Scientist: The target is a LURP-one-related family protein from Bacillaceae, and the stretch used here may be just one domain of it. The binder is a minibinder of 73 residues. Numbering runs along each chain as shown.

Target sequence: MQTAYFKDNFFSRGLTEIFNEKKEKTGYLDLKSALTSSVSVCGLDHRTLIEGRFSGFFRSRWTVTNQNKEEIGWLKHKLTFTKKVFVYETGNRGSFSIVSKTFSREYRVFDAQENEIAVFEKVNGFFESSSYKLISRSQILSIEELTAVVMGVNMIEKMNNSAAPMGGAVT

Starting binder: DSEIGMMMMMMLYRLHRQFQKTPKKDKKKRRMLLRQLARLLETMLRMGAEHGEDDEVLAEFLEEVRAKQAAEQ

Predicted structure:
């Protein structure tokens, strides 16, 4: 079981640190652009291990690539009228559903057999800024890949929330 | 333009949130918003196809909207 903490740094470009449960630094997030570009999940040596980015004409997918720039998965927001649902597709490693109740900041990640393999949530106040806490017991998805997926959910949620309060600031 | 697709996606999110915030008792507004969602999704799917993309995310949501329209007629 692995834990990762990292800040929700939506509007800032640059490096954000990743911490474990002992508050030891384990790597970095490199935030190239909040709305239109990529997030790199890096080790302590600053090498990119996993990258996430919006793709498609409508920016409706969040594509995840490995250090060889091969696509290993993609995240979609399944718009529904009842729950917040995302699906992370990986091909032969299976499909993962990411589910949250309305008004909850906690997301649960399930494999195709409906086993809970990870949980993440937005936490406030502890570091005087908004942060994510990710807990994983997956042996299929690395903590770095899941961090990129969490950032994909974060980016889609931020885009969704920006549209709600008038929608004019981006347009 | 490279930003037009993202802007339309944000419009879709806005309409979706407006529907979610509309009380079930306001049937006229709910039907209006579902029509607007369907028309926007149909337009986005046509534009996507013109750019060589069949967007399954949007197609799946259009099916949900049409099912909701039938349920709330």
């Amino acid at each position: 079981m692995q834990t990762a903490y990292f800040k929700d740094n939506f509007f800032s470009r640059g490096l954000t640190e990743i911490f474990n449960e002992k508050k030891e630094k384990t790597g970095y997030l490199d935030l190239k652009s909040a709305l239109t570009s990529s997030v790199s999940v890096c080790g302590l040596d600053h090498r990119t291990l996993i990258e996430g980015r919006f793709s498609g004409f409508f920016r409706s997918r969040w594509t995840v690539t490995n250090q060889n720039k091969e696509e290993i998965g993609w995240l979609k927001h399944k718009l529904t009228f009842t729950k917040k649902v995302f699906v992370y597709e990986t091909g032969n490693r299976g499909s993962f559903s990411i589910v949250s109740k309305t008004f909850s900041r906690e997301y649960r990640v399930f494999d195709a057999q409906e086993n809970e393999i990870a949980v993440f949530e937005k936490v406030n106040g502890f570091f005087e800024s908004s942060s994510y806490k990710l807990i994983s017991r997956s042996q299929i998805l690395s903590i770095e890949e899941l961090t990129a997926v969490v950032m994909g959910v974060n980016m889609i949620e931020k885009m969704n929330n920006s549209a709600a309060p008038m929608g004019g600031a981006v347009t | 333009d490279s930003e037009i697709g993202m802007m339309m996606m944000m419009m879709l999110y806005r309409l979706h949130r407006q529907f979610q915030k509309t009380p079930k008792k306001d049937k006229k507004k709910r039907r209006m918003l579902l029509r607007q969602l369907a028309r926007l999704l149909e337009t986005m799917l046509r534009m996507g196809a013109e750019h060589g993309e069949d967007d399954e995310v949007l197609a799946e949501f259009l099916e949900e909207v049409r099912a909701k329209q039938a349920a709330e007629q």

What does the binding site look like?

Colleague: It is largely greasy, with positive charge nearby. One target loop offers Phe57, Phe58, Arg59 and Ser60, and another offers Leu79, Thr80 and Phe81. Lys76 lies on a neighboring strand, and Met159 and Asn160 sit on a helix. The binder has three helices. Helix 1 runs across much of the site, helix 2 reaches Phe57, Phe58 and Phe81, and helix 3 covers Lys76 through Phe81. Everything here, poses and binding effects alike, is a computer's prediction; none of it has been measured.

Scientist: Start with Ser2Ile plus His16Ile, both in helix 1. Is that double variant predicted to be the better binder?

Colleague: No, predicted comparable, so the working design stays as it is. Ser2 only grazes the target's Arg59, and Ile2 has no lasting contact. His16 packs against Leu79 and Phe81, and its side chain hydrogen-bonds to the backbone of Thr80. Ile16 can't make that bond and touches the same loop only lightly. New contacts elsewhere, such as Met6 on Met159 and Tyr13 on His77, may offset the loss.

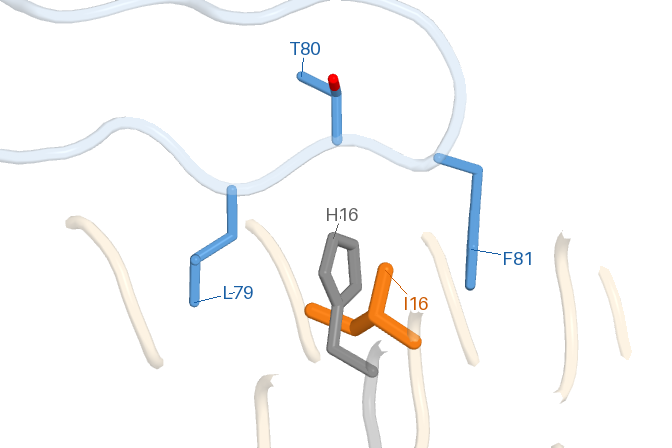
His16Ile in close-up, with the old side chain gray, the new one orange, and the target's Leu79, Thr80 and Phe81 blue. These views use one predicted model apiece and draw its polar contacts as dashes; the text goes by what most predictions agree on, which may be fewer bonds.

Scientist: Next, Leu12Phe with Phe19Pro, also in helix 1. I'm curious whether this pair is predicted to leave the target bound more firmly than the working design does.

Colleague: No, far less firmly, by prediction, and neither mutation is kept. Leu12 packs on the target's Leu79 and Phe19 on its Phe81. The variant's own pose is too uncertain to read contacts from. Proline disrupts helices, so Phe19Pro may be the larger problem, but the two mutations aren't separated.

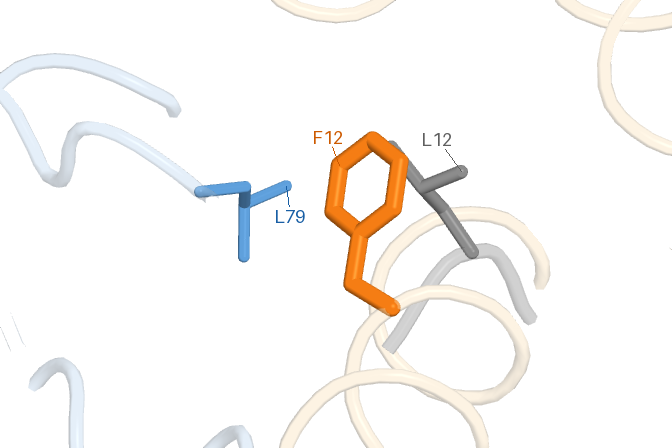
Leu12Phe laid onto the earlier design's pose, near the target's Leu79.

Scientist: True or false: Met6Gln together with Met9Tyr is predicted to make the design a weaker binder.

Colleague: False, it is predicted to become a stronger one, and both mutations are carried forward. These helix 1 residues keep their old partners: Gln6 lies against Arg59, as Met6 did, and Tyr9 covers Phe58 and Ser60, as Met9 did. Around them, Tyr13 now reaches His77 and Asp55 forms a salt bridge with Lys76, while Met8 and Met10 each give up a contact. Tyrosine's broad ring may suit the Phe58 surface better than methionine, though the pair shares the credit.

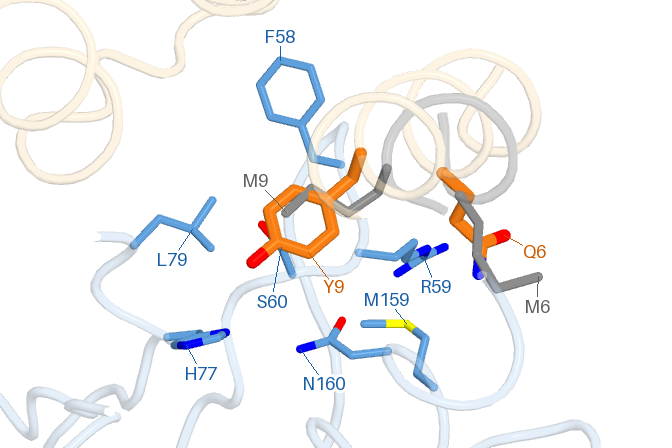
Met6Gln and Met9Tyr beside the target's Phe58, Arg59, Ser60, His77, Leu79, Met159 and Asn160.

Scientist: From that new working design, take Val57Tyr and Leu58Phe, at the start of helix 3. Are they predicted to weaken or strengthen binding?

Colleague: Strengthen, according to the prediction, so both stay. Val57 packs on the target's Trp74, Lys76 and Lys78. Tyr57 keeps all three, adds Val87 and hydrogen-bonds to Glu89. Phe58 of the binder still packs on Phe58 of the target and now also covers Lys76. A likely reason is that the larger aromatic side chains cover more of the target, and tyrosine adds a polar contact. Which of the two matters more is unknown.

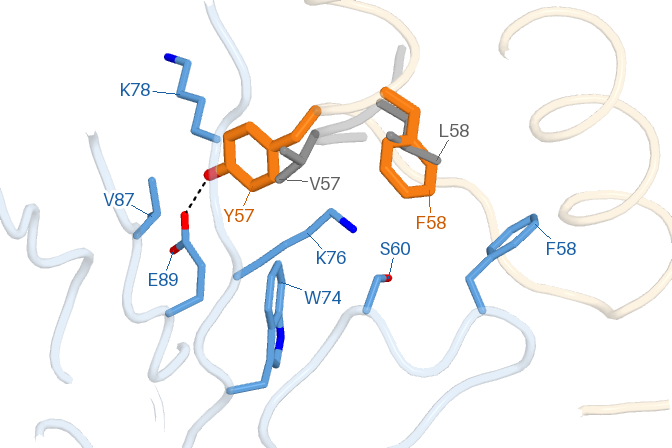
Val57Tyr and Leu58Phe beside the target's Phe58, Ser60, Trp74, Lys76, Lys78, Val87 and Glu89.

Scientist: Now Gly5Phe in helix 1 with Leu34Trp in helix 2. Is this variant predicted to be the better binder?

Colleague: No, predicted far worse, and the working design is unchanged. The mutated positions don't lose contact: Phe5 packs on the target's Phe57 and Phe58, which Gly5 only brushes, and Trp34 stays on Phe81 as Leu34 does. The losses are next door, where Gln20 and Leu37 both come away from Phe81. Perhaps two such large side chains push the helices out of place, but the contacts alone don't prove it.

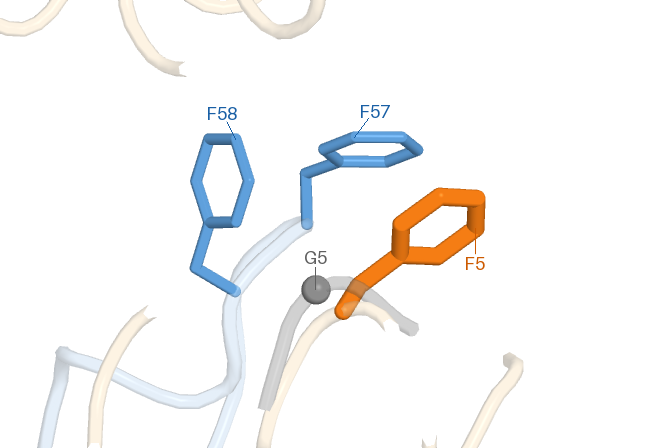
Gly5Phe beside the target's Phe57 and Phe58.

Scientist: What about Gln6Arg with Glu60Ile? Would you expect the target to be held more firmly than by the working design?

Colleague: No, just as firmly, by prediction, so neither is adopted. In helix 1, Arg6 still packs on the target's Arg59, despite the matching charge. In helix 3, Glu60 forms a salt bridge with Lys78, and Ile60 has no lasting contact at all. That salt bridge may add little, unless the arginine makes up for it.

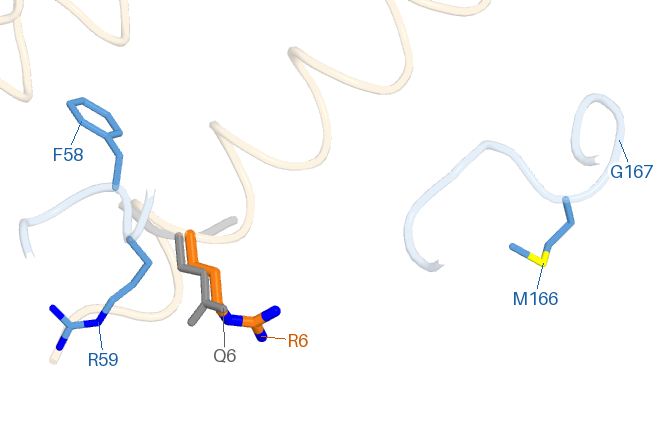
Gln6Arg beside the target's Phe58, Arg59, Met166 and Gly167.

Scientist: True or false: Glu53Lys plus Glu64Lys is predicted to make the design a weaker binder.

Colleague: True, it is predicted to become weaker, and the working design keeps both glutamates. Glu53, in the loop before helix 3, packs on Gly56 and Phe57 and hydrogen-bonds to the backbone of Phe57; Lys53 loses all of that. Glu64, in helix 3, packs on Thr80 and Phe81 and bonds to Phe81's backbone, while Lys64 keeps only the packing on Phe81. Tyr13 also loses its hydrogen bond to His77. Swapping acids for bases probably suits a target surface rich in lysine and arginine poorly.

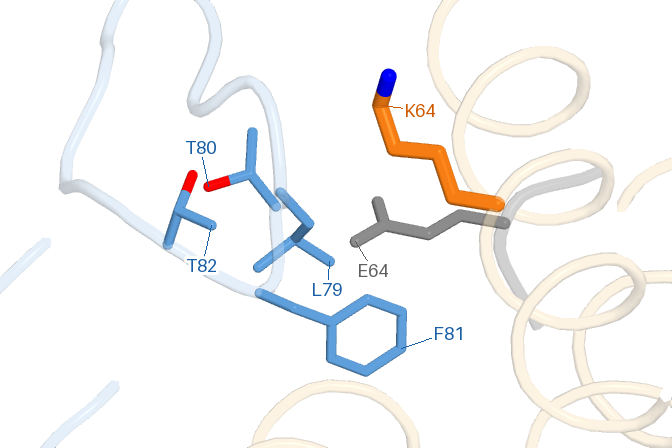
Glu64Lys beside the target's Leu79, Thr80, Phe81 and Thr82.

Scientist: Does Arg14Lys with Glu60Gly weaken or strengthen predicted binding?

Colleague: Neither; the prediction holds steady, and the working design stands. Arg14, in helix 1, only grazes the target's Ala163, and Lys14 doesn't hold even that. Gly60 has no side chain to replace the salt bridge to Lys78. Since both positions lose contact without a predicted cost, neither looks essential.

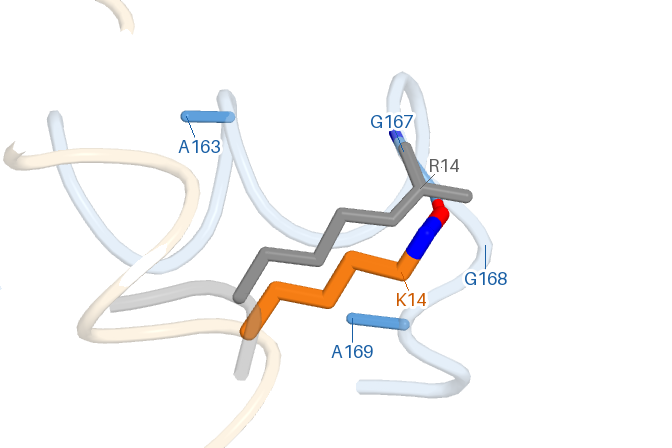
Arg14Lys beside the target's Ala163, Gly167, Gly168 and Ala169.

Scientist: Then two helix 3 changes, Glu60His and Glu64Gln. Is the variant predicted to bind better?

Colleague: No, predicted comparable, and it isn't carried forward. His60 just grazes Lys78, in place of a salt bridge. Gln64 still packs on Phe81 but loses Thr80 and the hydrogen bond to Phe81's backbone. Gln64 is neutral where Lys64 was positive, which may be why this swap is easier to accept.

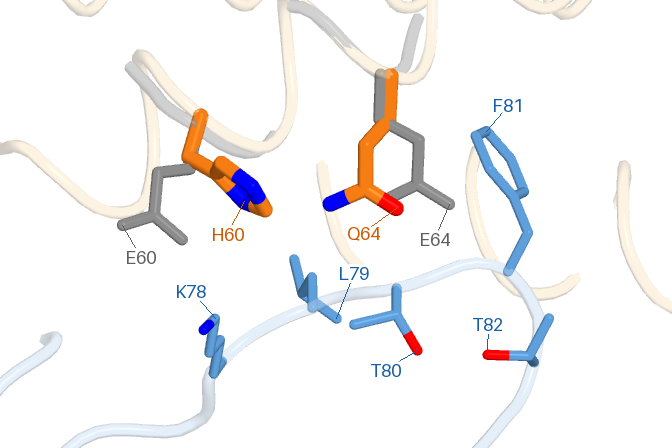
Glu64Gln and Glu60His beside the target's Lys78, Leu79, Thr80, Phe81 and Thr82.

Scientist: I'd like your view on His51Tyr in helix 2 with Phe61Trp in helix 3. Is the target predicted to be bound more firmly?

Colleague: No, less firmly, by prediction, so both are dropped. Tyr51 packs on the target's Phe57 just as His51 does. Phe61 packs on Leu79, Thr80 and Phe81; Trp61 gains a hydrogen bond to Leu79's backbone but loses Thr80. Leu37 also leaves Phe81, and Tyr9 leaves Arg59. Tryptophan may simply be too big for that spot, though His51Tyr can't be cleared.

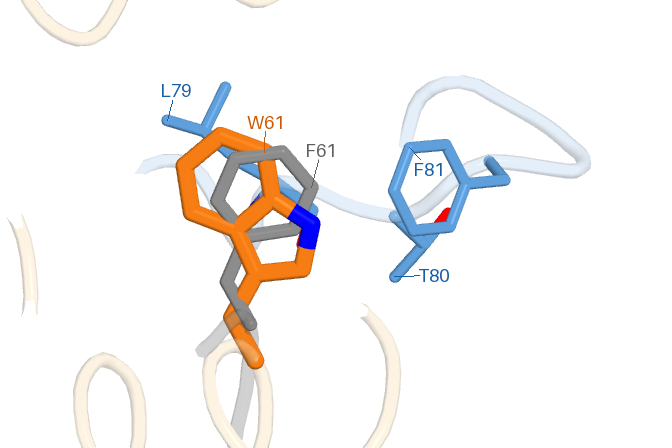
Phe61Trp beside the target's Leu79, Thr80 and Phe81.

Scientist: True or false: Glu53Phe with Phe61Leu is predicted to weaken the binder.

Colleague: True, and by a large margin in the prediction; the working design is kept. Phe53 actually touches more of the target, adding Phe58 and Arg61 to Gly56 and Phe57, but it gives up the hydrogen bond to Phe57's backbone. Leu61 keeps Leu79 and Phe81 and loses Thr80. Leu34 and Leu37 both come off Phe81 as well. Losing a polar partner at 53 and an aromatic ring at 61 may both hurt, and the shares can't be divided.

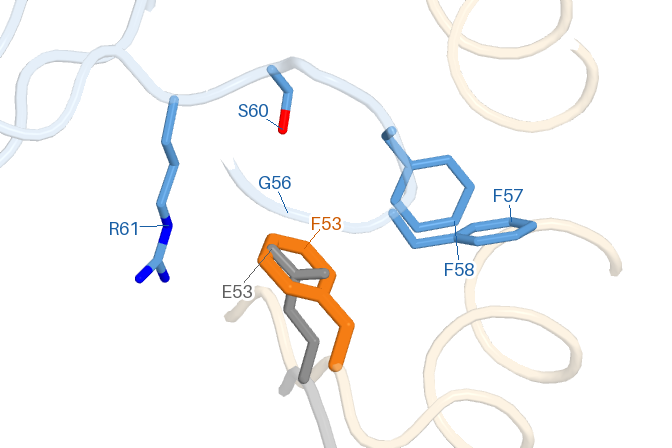
Glu53Phe beside the target's Gly56, Phe57, Phe58, Ser60 and Arg61.

Scientist: Does Asp1Arg, at the very front of the chain, together with Gln6Arg weaken or strengthen predicted binding?

Colleague: Neither; it's predicted to be steady, and nothing changes in the working design. Arg1 only skims the target's Phe57, exactly as Asp1 does, and Arg6 again packs on Arg59. With so little contact at position 1, its charge probably matters little.

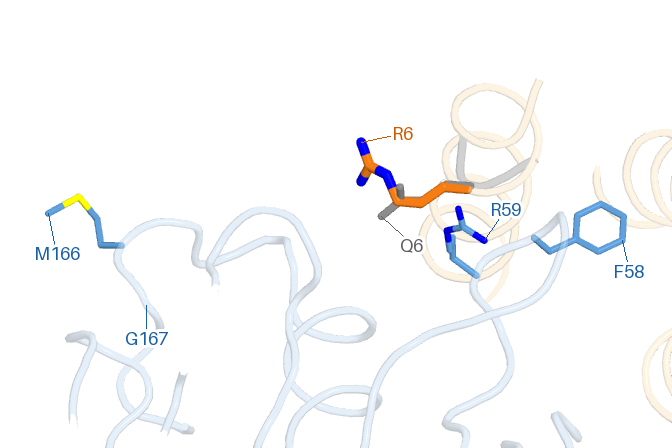
Gln6Arg beside the target's Phe58, Arg59, Met166 and Gly167.

Scientist: Asp1Leu and Phe19Met: is that variant predicted to be the better binder?

Colleague: No, predicted comparable, so Asp1 and Phe19 remain. Leu1 has no lasting contact. Met19 packs on the target's Phe81, as Phe19 does, which suggests that a large nonpolar side chain is enough there, aromatic or not.

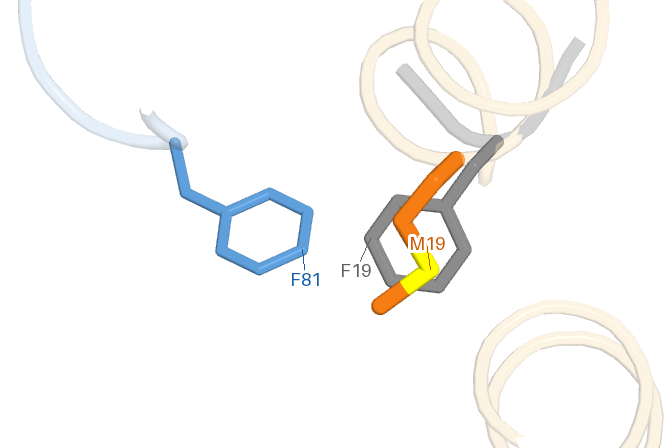
Phe19Met beside the target's Phe81.

Scientist: Now Tyr9Gln with Glu64Gln. Does this pair leave the target more firmly bound, as far as the prediction goes?

Colleague: No, just as firmly, and the working design keeps Tyr9 and Glu64. Tyr9 packs on Phe58, Arg59, Ser60 and Met159; Gln9 retains only Phe58 and Ser60. Gln64 again loses its bond to Phe81's backbone. Met8 moves onto Phe58, which may fill part of the gap left by the smaller side chain. So Tyr9 looks helpful at most, not indispensable.

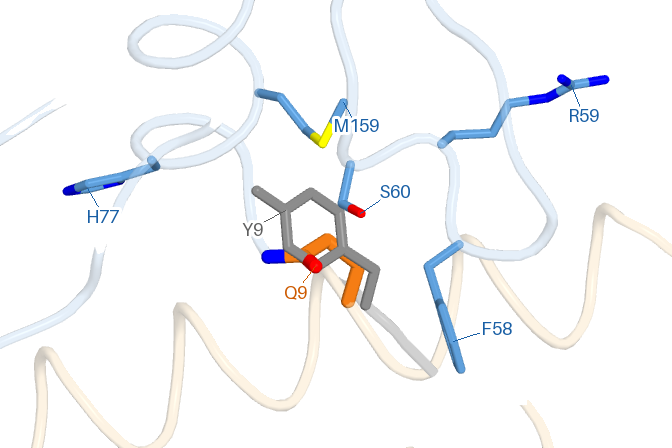
Tyr9Gln beside the target's Phe58, Arg59, Ser60, His77 and Met159.

Scientist: True or false: Gln6Met with Glu64Asp is predicted to make a weaker binder.

Colleague: False; predicted binding barely shifts, and the pair isn't adopted. Met6 packs on Arg59 just as Gln6 does. Asp64 keeps Phe81 but, being shorter, may no longer reach Thr80 or the backbone of Phe81, since both contacts vanish.

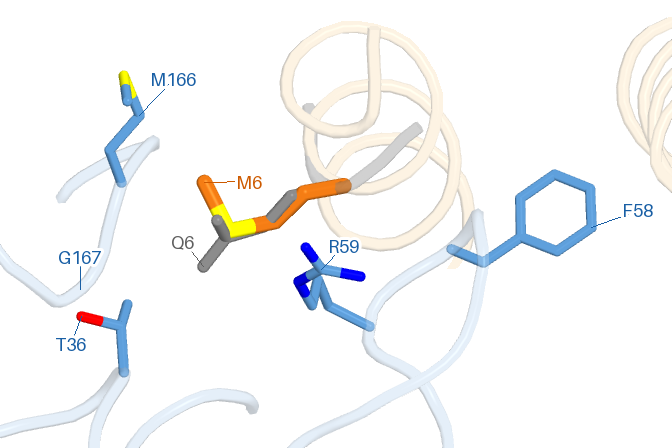
Gln6Met beside the target's Thr36, Phe58, Arg59, Met166 and Gly167.

Scientist: And Asp1Ser with Phe61Asn: predicted to weaken or strengthen binding?

Colleague: Weaken, by prediction, so the working design stands. Ser1 skims Phe57 as before. Asn61 hydrogen-bonds to Leu79's backbone and packs on Leu79, but loses Thr80 and Phe81, and Gln20 lets go of Phe81 too. A small polar side chain is a poor stand-in for phenylalanine against a greasy surface. Other changes at position 1 were neutral, so Phe61Asn is the likelier cause.

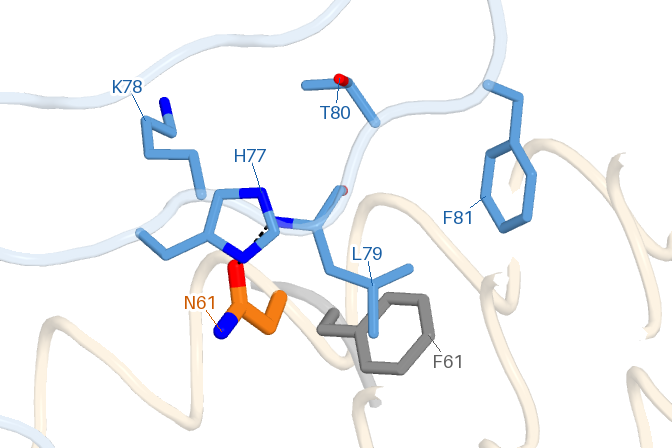
Phe61Asn beside the target's His77, Lys78, Leu79, Thr80 and Phe81.

Scientist: So which design comes out on top?

Colleague: The one carrying Met6Gln, Met9Tyr, Val57Tyr and Leu58Phe, predicted to bind better than the starting binder.

Final binder: DSEIGQMMYMMLYRLHRQFQKTPKKDKKKRRMLLRQLARLLETMLRMGAEHGEDDEYFAEFLEEVRAKQAAEQ

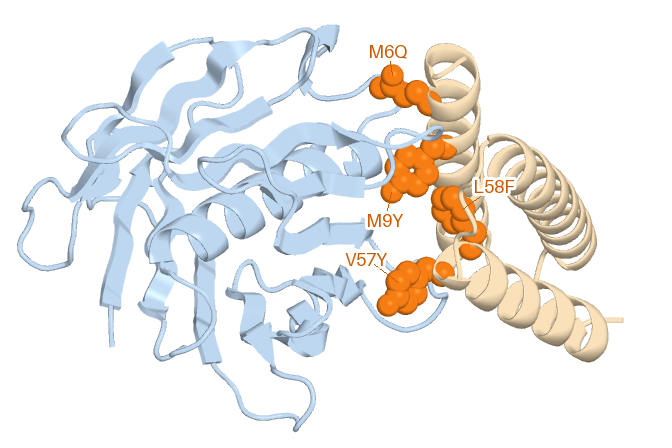
The whole final complex, with the target pale blue, the binder pale orange, and the side chains that differ from the start as orange spheres.

Scientist: What does this target want from a binder, then?

Colleague: Above all, the predictions favor nonpolar cover over Leu79 and Phe81. Phe61 is central: tryptophan, leucine and asparagine there all came in weaker pairs, though never alone. Position 19 accepts phenylalanine or methionine; avoid proline in that helix. Leu12, Leu34 and Leu37 add to the same cover, and large aromatics at 5 and 34 are a risk, as that pair did badly.

Near Trp74, Lys76 and Glu89, the predictions favor aromatic side chains at 57 and 58, with tyrosine at 57 also offering a polar contact. Those two were only tested together.

At 53, keep glutamate, which bonds to Phe57's backbone; lysine and phenylalanine both appeared in weaker pairs. At 64, glutamine and aspartate are tolerated, but lysine is doubtful. Asp55 pairs with Lys76 and went untested.

Elsewhere there is freedom. Position 60 tolerates losing its salt bridge, position 6 takes glutamine, methionine or arginine, and positions 1 and 14 hardly matter. Tyr9 came in with a predicted gain, yet glutamine there, paired with Glu64Gln, cost nothing clear. Contact counts alone mislead: Phe5 and Phe53 both touched more of the target in variants predicted to be far weaker.